# Minibinder mutations at the surface of a Cereibacter acetyltransferase

The target was a GNAT-family acetyltransferase from Cereibacter, possibly a single domain of the protein. The modelled site covered several strands, their connecting loops and a neighbouring helix.

Target sequence: MQDALELRDLEIGDAGWIVARHAEIYAAEAGFDLSFEAQVAEHMSRFIRTRDPARERAFIACLGGRRVGCLLCTRMGDESARISLFLVEPEMRCRGIGRHLLQQAMNFARAHGYASLCFWTFNGHHTSESLYVSSGFRRVTSHPAHSFGRDVIEQEWEIVL

Starting 89-residue minibinder: SEELKFELKDTDDPEDIKYRRQAIRTAKDFLSLKAENAEDEEDRELAKELLKEHKEVLEENKGNLHEQAKKSRQLFREYMRKTGFLEFN

The predicted pose of the binder on its target:
């Protein structure tokens, strides 16, 4: 019997976990430096201080009370939302957790009146791309950049719901 | 006009048109929201400047949906980079 995957909104302590795990995983997997950790911390601070709980939420994925993944869904305008800070613990990948998180974010966006959902990523984060394509997202821009101490190809992905 | 037909012919896919129109709306709505509600005065002023530029971009590229959408995304991204709002997935 599998433990039930539970999704909940942000609670005290989750922001620290999100910052630490993003920083550690992306340093190990993409070579990102401390400037990435600073931006994740700033993003979490802004989310906590300014979110509209009627139209914005965090999704914290837990198995048996243990955090295994997350994403944020935030408002970009009346009809547009953004996914950010989408992460699944490396040892928990390829078990449908990422697909479940993404599907719930899309369901939330539809239920709360958004016409589109977007996110930014970079080339070389390849575990995400097949999930996005199979979920119906389209890559709408691709451009070189220097971010977080690395030369990357930044990408914007979008779905019209 | 033939230029308008040519530009629409660059993408005959109704889904591409839909995404381009959405990109324009998103940039306008987002910059409008930040012009009023961004926490930092510098960020609000940047959003106001970019919103003004967005109106000019749309007028300068009237009849060219592809270019309007491309420049809309560029202005949207410029705000994100300059204010440190850019996060990846």
């Amino acid at each position: 019997m599998q433990d039930a995957l539970e999704l909940r909104d942000l609670e005290i302590g989750d922001a620290g976990w999100i910052v630490a795990r993003h920083a550690e995983i992306y340093a190990a997997e993409a070579g990102f430096d401390l400037s990435f950790e600073a931006q994740v911390a700033e993003h979490m601070s802004r989310f906590i201080r300014t979110r509209d709980p009627a139209r914005e939420r965090a999704f914290i994925a837990c198995l048996g009370g243990r955090r295994v993944g997350c994403l944020l869904c935030t408002r970009m305008g009346d009809e547009s939302a953004r996914i950010s800070l989408f992460l699944v613990e490396p040892e928990m990948r390829c078990r449908g957790i990422g697909r479940h998180l993404l599907q719930q974010a899309m369901n939330f966006a539809r239920a709360h009146g958004y016409a589109s959902l977007c996110f930014w990523t970079f080339n070389g984060h390849h575990t995400s791309e097949s999930l996005y394509v199979s979920s119906g997202f389209r890559r709408v821009t691709s451009h070189p950049a220097h971010s977080f101490g690395r030369d990357v190809i930044e990408q914007e992905w979008e779905i019209v719901l | 006009s033939e230029e308008l037909k040519f530009e629409l012919k660059d993408t005959d896919d109704p889904e591409d048109i839909k995404y381009r129109r959405q990109a324009i709306r998103t940039a306008k709505d987002f910059l409008s929201l930040k012009a009023e509600n961004a926490e930092d005065e510098e960020d609000r002023e940047l959003a106001k400047e970019l919103l003004k530029e967005h109106k000019e971009v749309l007028e300068e590229n009237k009849g060219n949906l592809h270019e309007q959408a491309k420049k809309s995304r560029q202005l949207f991204r410029e705000y994100m980079r300059k204010t440190g709002f850019l996060e990846f997935n």

All structures were predicted, and every effect came from comparing computed interface scores rather than from measurement. Each candidate was built on and compared with the parent sequence, the best design up to that point.

## Helix 3 and the C-terminal tail

The first candidate combined F76M in binder helix 3 with F85W in the tail. Phe76 had touched target Met76 and Trp120, while Phe85 met target Arg46 and hydrogen-bonded through its backbone to Arg82. The pair was superior by the score and was carried forward. The new methionine only grazed target Met76, and Trp85 kept just the Arg46 contact. These contacts did not explain the gain, and neither mutation could be credited alone.

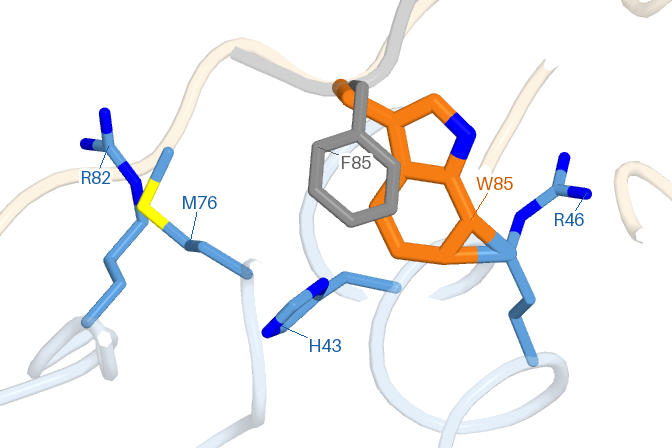
F85W, with the old side chain in gray, the new one in orange, and target His43, Arg46, Met76 and Arg82 in blue. These views use one predicted model apiece and draw its polar contacts as dashes; the description keeps to bonds found in a majority of the models.

## Helix 1 and the tail

L33Y replaced a helix 1 leucine that lay against target Arg75. The predicted effect was positive, and the mutation joined the parent sequence. Tyr33 extended across target Arg75, Met76 and Gly77, while binder Asp29 gained a hydrogen bond to the backbone of target Asp78. The broader ring probably covered the entrance to this loop better.

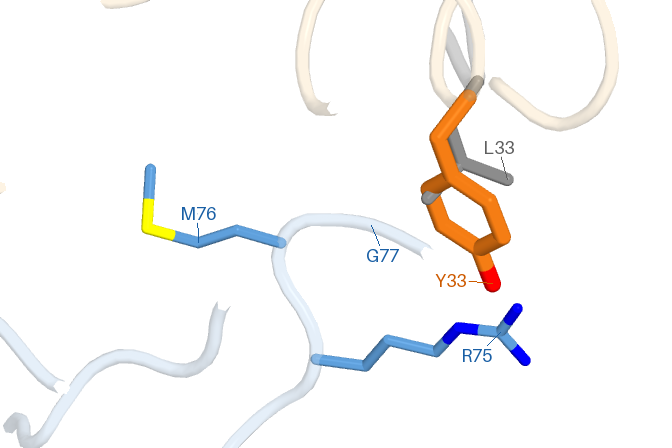
L33Y beside target Arg75, Met76 and Gly77.

F30Y added a hydroxyl to a helix 1 ring resting on target Met76. It was predicted to be harmless but brought no gain and was not kept. Tyr30 made the same contact, and its hydroxyl apparently found no partner.

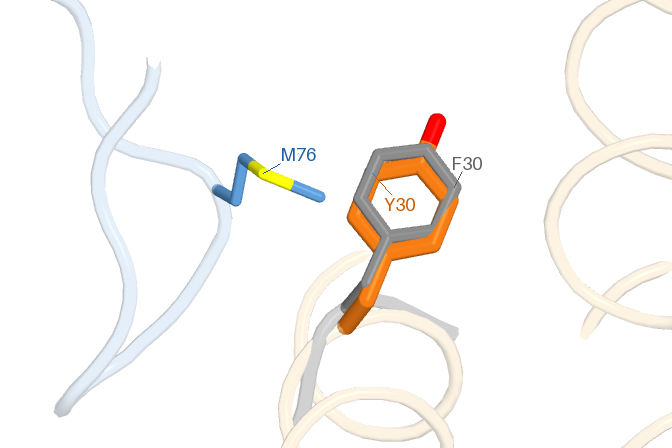
F30Y beside target Met76.

The next candidate paired D16S in helix 1 with L86F in the tail. Asp16 had formed a salt bridge with target Arg138, and Leu86 had contacted target Gln39, Val40, His43, Arg82 and Leu85. The result was equivalent by the score, so the parent sequence stayed. Ser16 had no stable contact and Phe86 retained only Gln39. New contacts from binder Phe6 may have offset these losses.

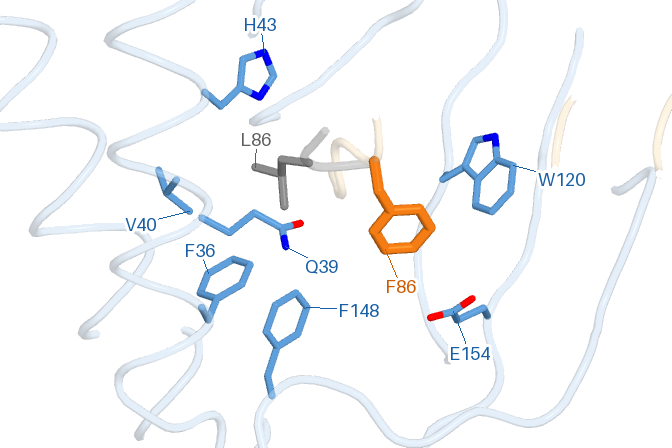
L86F with target Gln39, Val40, His43 and Trp120.

Y33S removed the ring spanning target Arg75, Met76 and Gly77. This candidate underperformed in silico and was dropped. Serine scarcely reached those residues, suggesting that the position needed more surface than a small polar side chain offered.

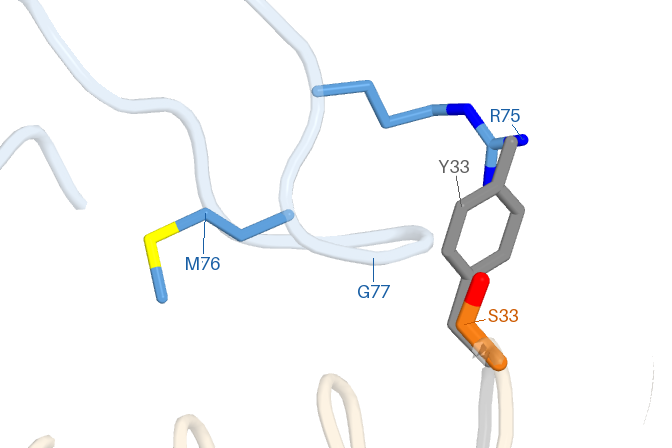
Y33S beside target Arg75, Met76 and Gly77.

Y19F and D29Y were made together in helix 1. Tyr19 had lain against target Arg138 and Glu158 through Val160, hydrogen-bonding to the Val160 backbone. Asp29 had bonded to the backbone of target Asp78, Glu79 and Ser80. The candidate was predicted to bind far worse and was discarded. Phe19 kept its packing and Tyr29 touched target Gly77 and Asp78, but both positions lost their hydrogen bonds. Either loss could have been responsible.

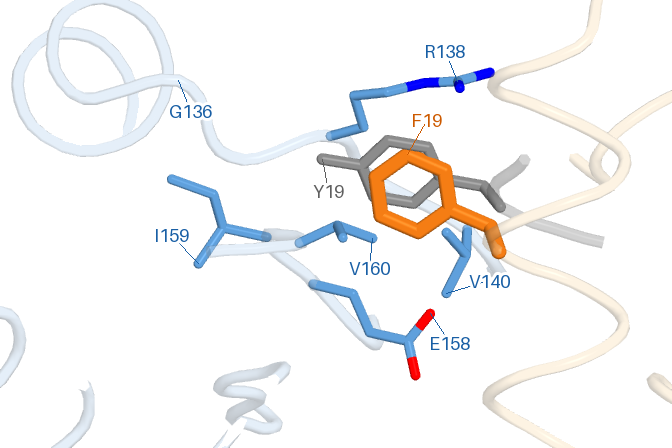
Y19F among target Arg138, Glu158, Ile159 and Val160.

W85A truncated the tail tryptophan that leaned on target Arg46. The predicted effect was neutral, and tryptophan was retained. Ala85 made a backbone hydrogen bond to target Arg82 while its neighbours changed partners, so the tail appeared able to rearrange around a missing ring.

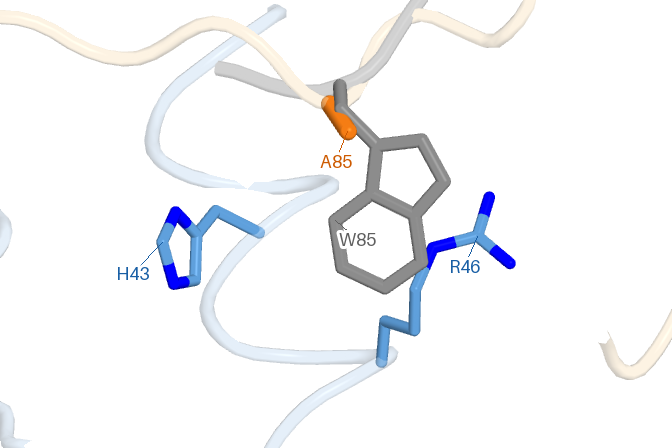
W85A near target His43 and Arg46.

F88L altered a tail residue that contacted target Trp120, Thr121, Phe122, Phe148 and Glu154. It matched the parent sequence in silico and was not adopted. Leu88 moved to target Phe36, Gln39 and Leu85, pairing backbones with the last. One largely hydrophobic patch seemed to substitute for another.

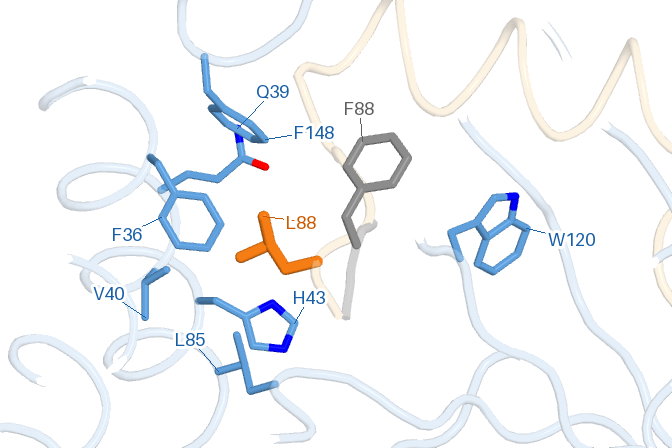
F88L with target Phe36, Gln39, Leu85 and Trp120.

N89M changed the binder's last residue, which had hydrogen-bonded to the backbone of target Phe86 and Trp120. The candidate was comparable by the score and was set aside. Met89 kept the Trp120 bond and settled among target Ile83, Phe86, Phe119 and Tyr132. Added nonpolar contact may have balanced the lost side-chain hydrogen bond.

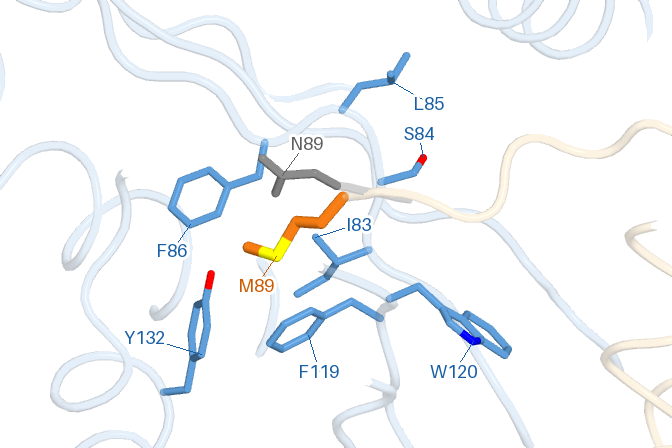
N89M among target Ile83, Phe86, Phe119, Trp120 and Tyr132.

## Helix 1 at the target's C-terminus

Y19F was then made alone, deleting the hydroxyl that bonded to the backbone of target Val160. It was predicted to be harmless, though not helpful, and tyrosine stayed. Phe19 still lay against target Arg138 and Glu158 through Val160. The hydroxyl thus appeared dispensable, which pointed to D29Y as the cause of the earlier large loss.

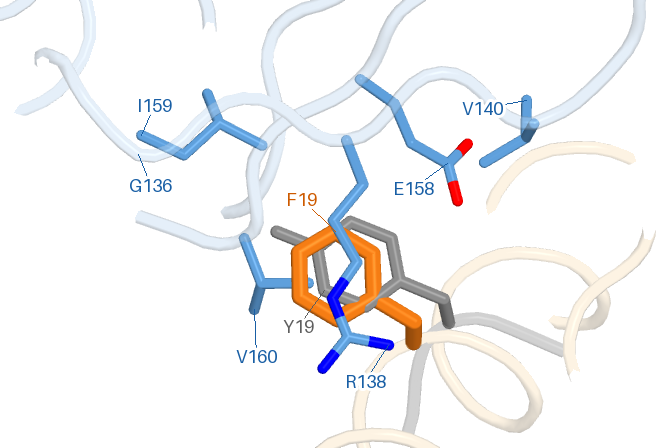
Y19F with target Gly136, Arg138, Glu158 and Val160.

K18R exchanged a lysine touching target Val160 for another positive residue. The predicted effect was negligible, and the parent sequence stood. Arg18 kept the contact and added a hydrogen bond to the Val160 backbone, perhaps worth little near a chain end where water could compete.

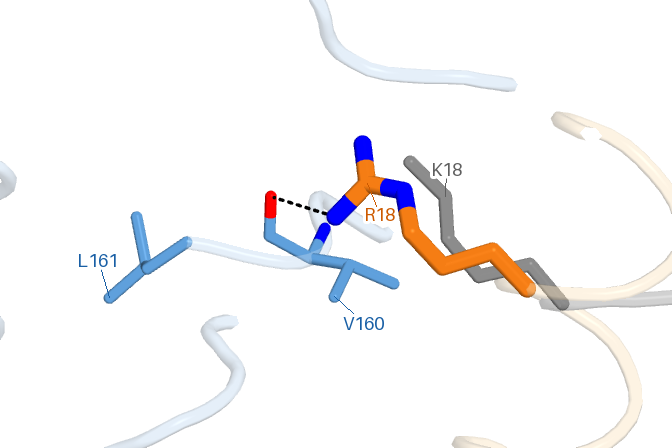
K18R beside target Val160 and Leu161.

## The tail and the target loop around Asp78

L86Y replaced the tail leucine lodged among target Gln39, Val40, His43 and Leu85. The candidate performed about the same in silico and was not kept. Tyr86 only brushed target His43 and Trp120, again suggesting that the leucine's packing contributed little.

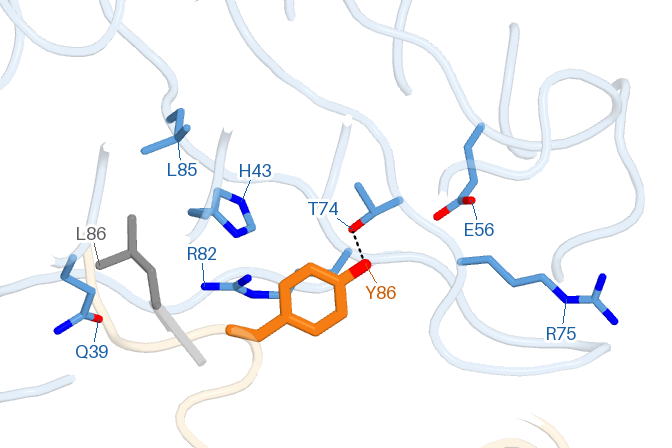
L86Y with target Gln39, His43, Arg82 and Leu85.

D29V was combined with N89S. Asp29 had hydrogen-bonded along the target backbone from Asp78 to Ser80, and Asn89 to that of Phe86 and Trp120. The pair was far inferior by the score and was rejected. Ser89 still formed hydrogen bonds, whereas Val29 touched target Gly77 and Asp78 without any, and binder Tyr33 lost target Met76 and Gly77. D29V was the likelier cause, although it was not isolated.

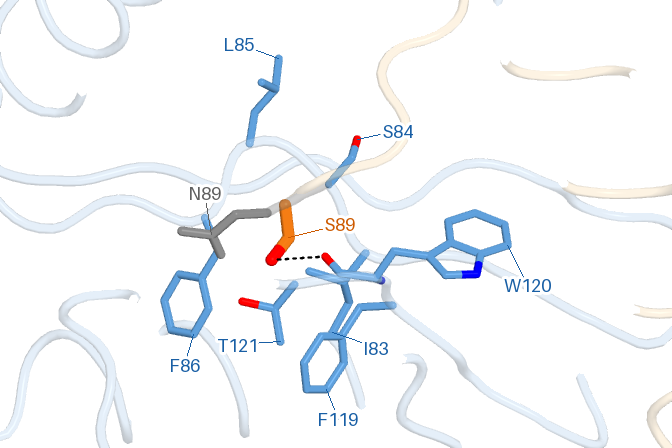
N89S among target Ser84, Phe86, Phe119 and Trp120.

D29K reversed the charge of that aspartate, which sat against the acidic target residues Asp78 and Glu79. The predicted effect was strongly negative, and aspartate remained. Lys29 touched only Glu79, with no salt bridge or backbone hydrogen bond. The carboxylate had probably been accepting bonds from the loop's backbone NH groups, a role that outweighed nearby charge repulsion and that lysine could not fill.

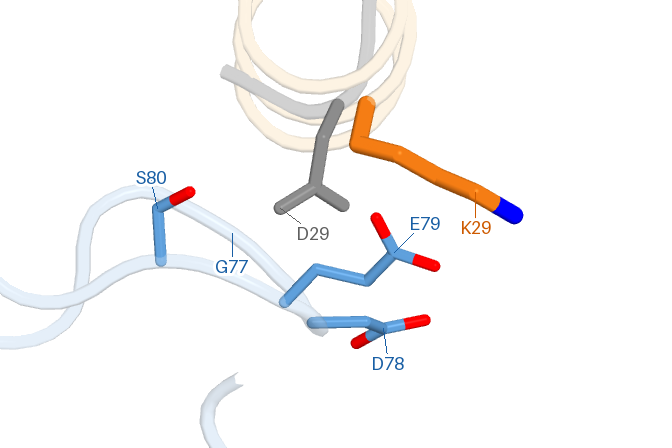
D29K beside target Gly77, Asp78, Glu79 and Ser80.

Y33F took the hydroxyl off the ring covering target Arg75, Met76 and Gly77. The candidate was predicted to bind about as well as the parent sequence, which was retained. Phe33 preserved all those contacts, implying that the ring supplied the benefit of tyrosine.

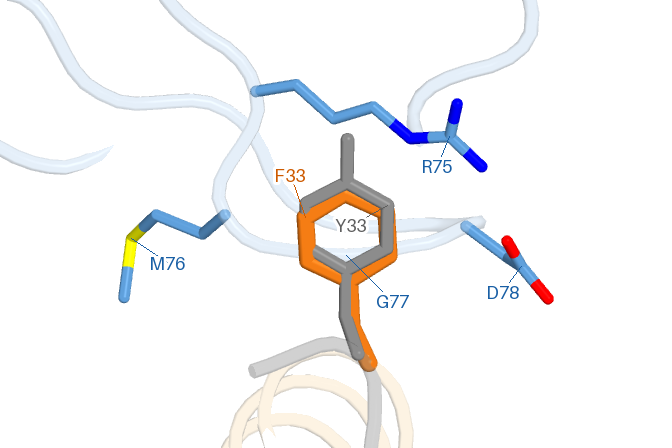
Y33F with target Arg75, Met76, Gly77 and Asp78.

D29T put a small, neutral, polar residue in place of the aspartate bonded to target Asp78, Glu79 and Ser80. It was predicted to be very harmful and was dropped. Thr29 made only glancing contact with the loop. A hydroxyl apparently could not reproduce the reach, charge and geometry of the carboxylate.

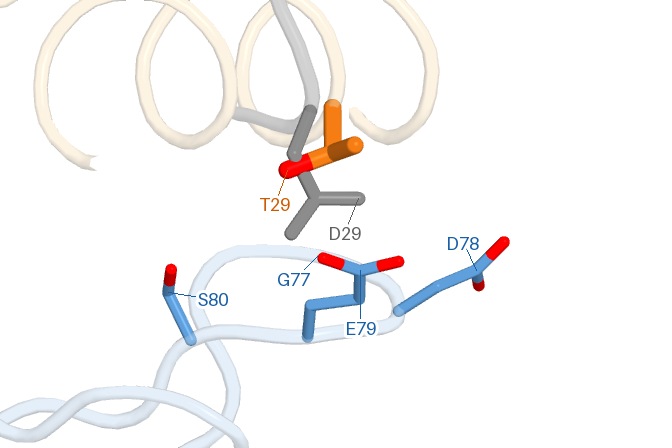
D29T beside target Gly77, Asp78, Glu79 and Ser80.

## Helices 3 and 1 along the target's strands

R77Y replaced a helix 3 arginine that rested against target His143. The candidate outperformed the parent sequence in silico by a wide margin and replaced it. Tyr77 both contacted and hydrogen-bonded to His143. Binder Leu4 also reached target Thr141 and His143, and binder Lys5 paired backbones with target Ser142. The gain may therefore have come both from a more rigid partner for the histidine and from the binder's N-terminus settling along this strand.

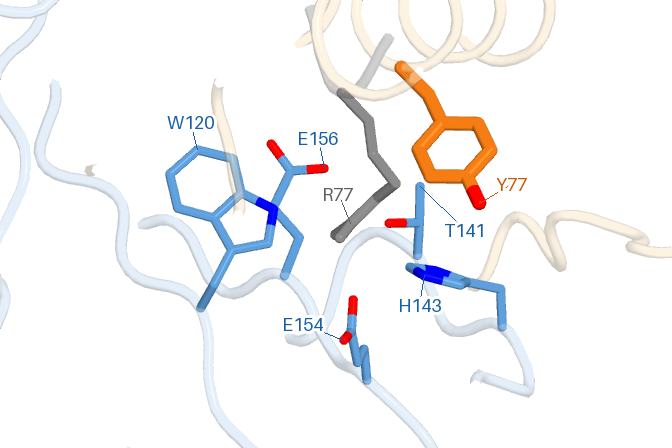
R77Y with target Trp120, Thr141, His143 and Glu156.

Y33M in helix 1 was paired with L86T in the tail. Tyr33 had covered target Arg75, Met76 and Gly77, while Leu86 now made only a backbone hydrogen bond to target Gln39. The candidate was predicted to bind much worse and was not kept. Met33 lost Arg75, and Thr86 moved to target Trp120. Given the earlier tolerance at position 86, loss of the ring was the more plausible cause, but neither mutation was tested alone.

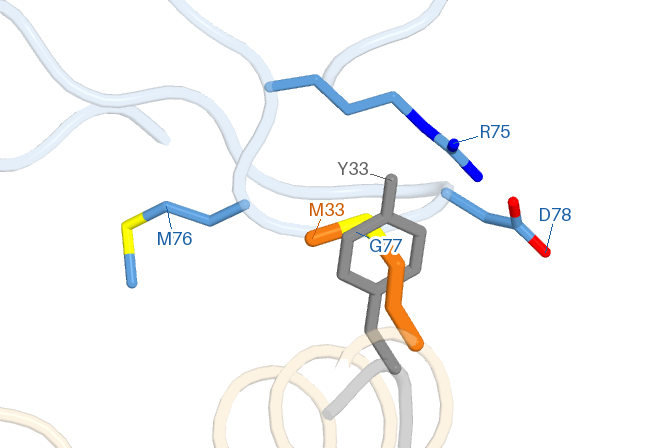
Y33M with target Arg75, Met76, Gly77 and Asp78.

## The whole interface

The best design carried L33Y, F76M, R77Y and F85W. It was far superior to the start by the score, and its interface was predicted with confidence.

Final sequence: SEELKFELKDTDDPEDIKYRRQAIRTAKDFLSYKAENAEDEEDRELAKELLKEHKEVLEENKGNLHEQAKKSRQLMYEYMRKTGWLEFN

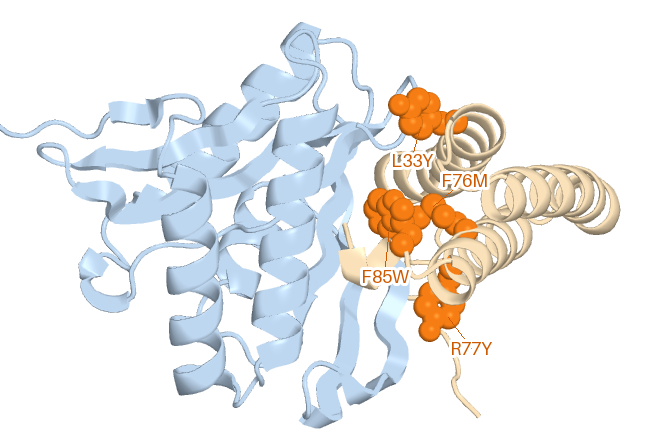
The final complex, with the target in pale blue, the binder in pale orange and side chains that differ from the start as orange spheres.

The predictions favored a binder that held both the target loop around Asp78 and the strand bearing His143. At the loop, they favored aspartate at binder position 29 to accept backbone hydrogen bonds, and an aromatic ring, tyrosine or phenylalanine, at 33 to cover target Arg75 through Gly77. At the strand, they strongly preferred tyrosine to arginine at binder position 77. Rings at binder positions 19 and 30 kept their packing with or without a hydroxyl. The tail tolerated varied mutations and often changed partners, so its contacts looked less dependable.

The changes to avoid, by these predictions, were shrinking binder position 33 to serine, probably any other loss of its ring, and above all replacing Asp29, even with a positive residue that seemed to complement the acidic loop.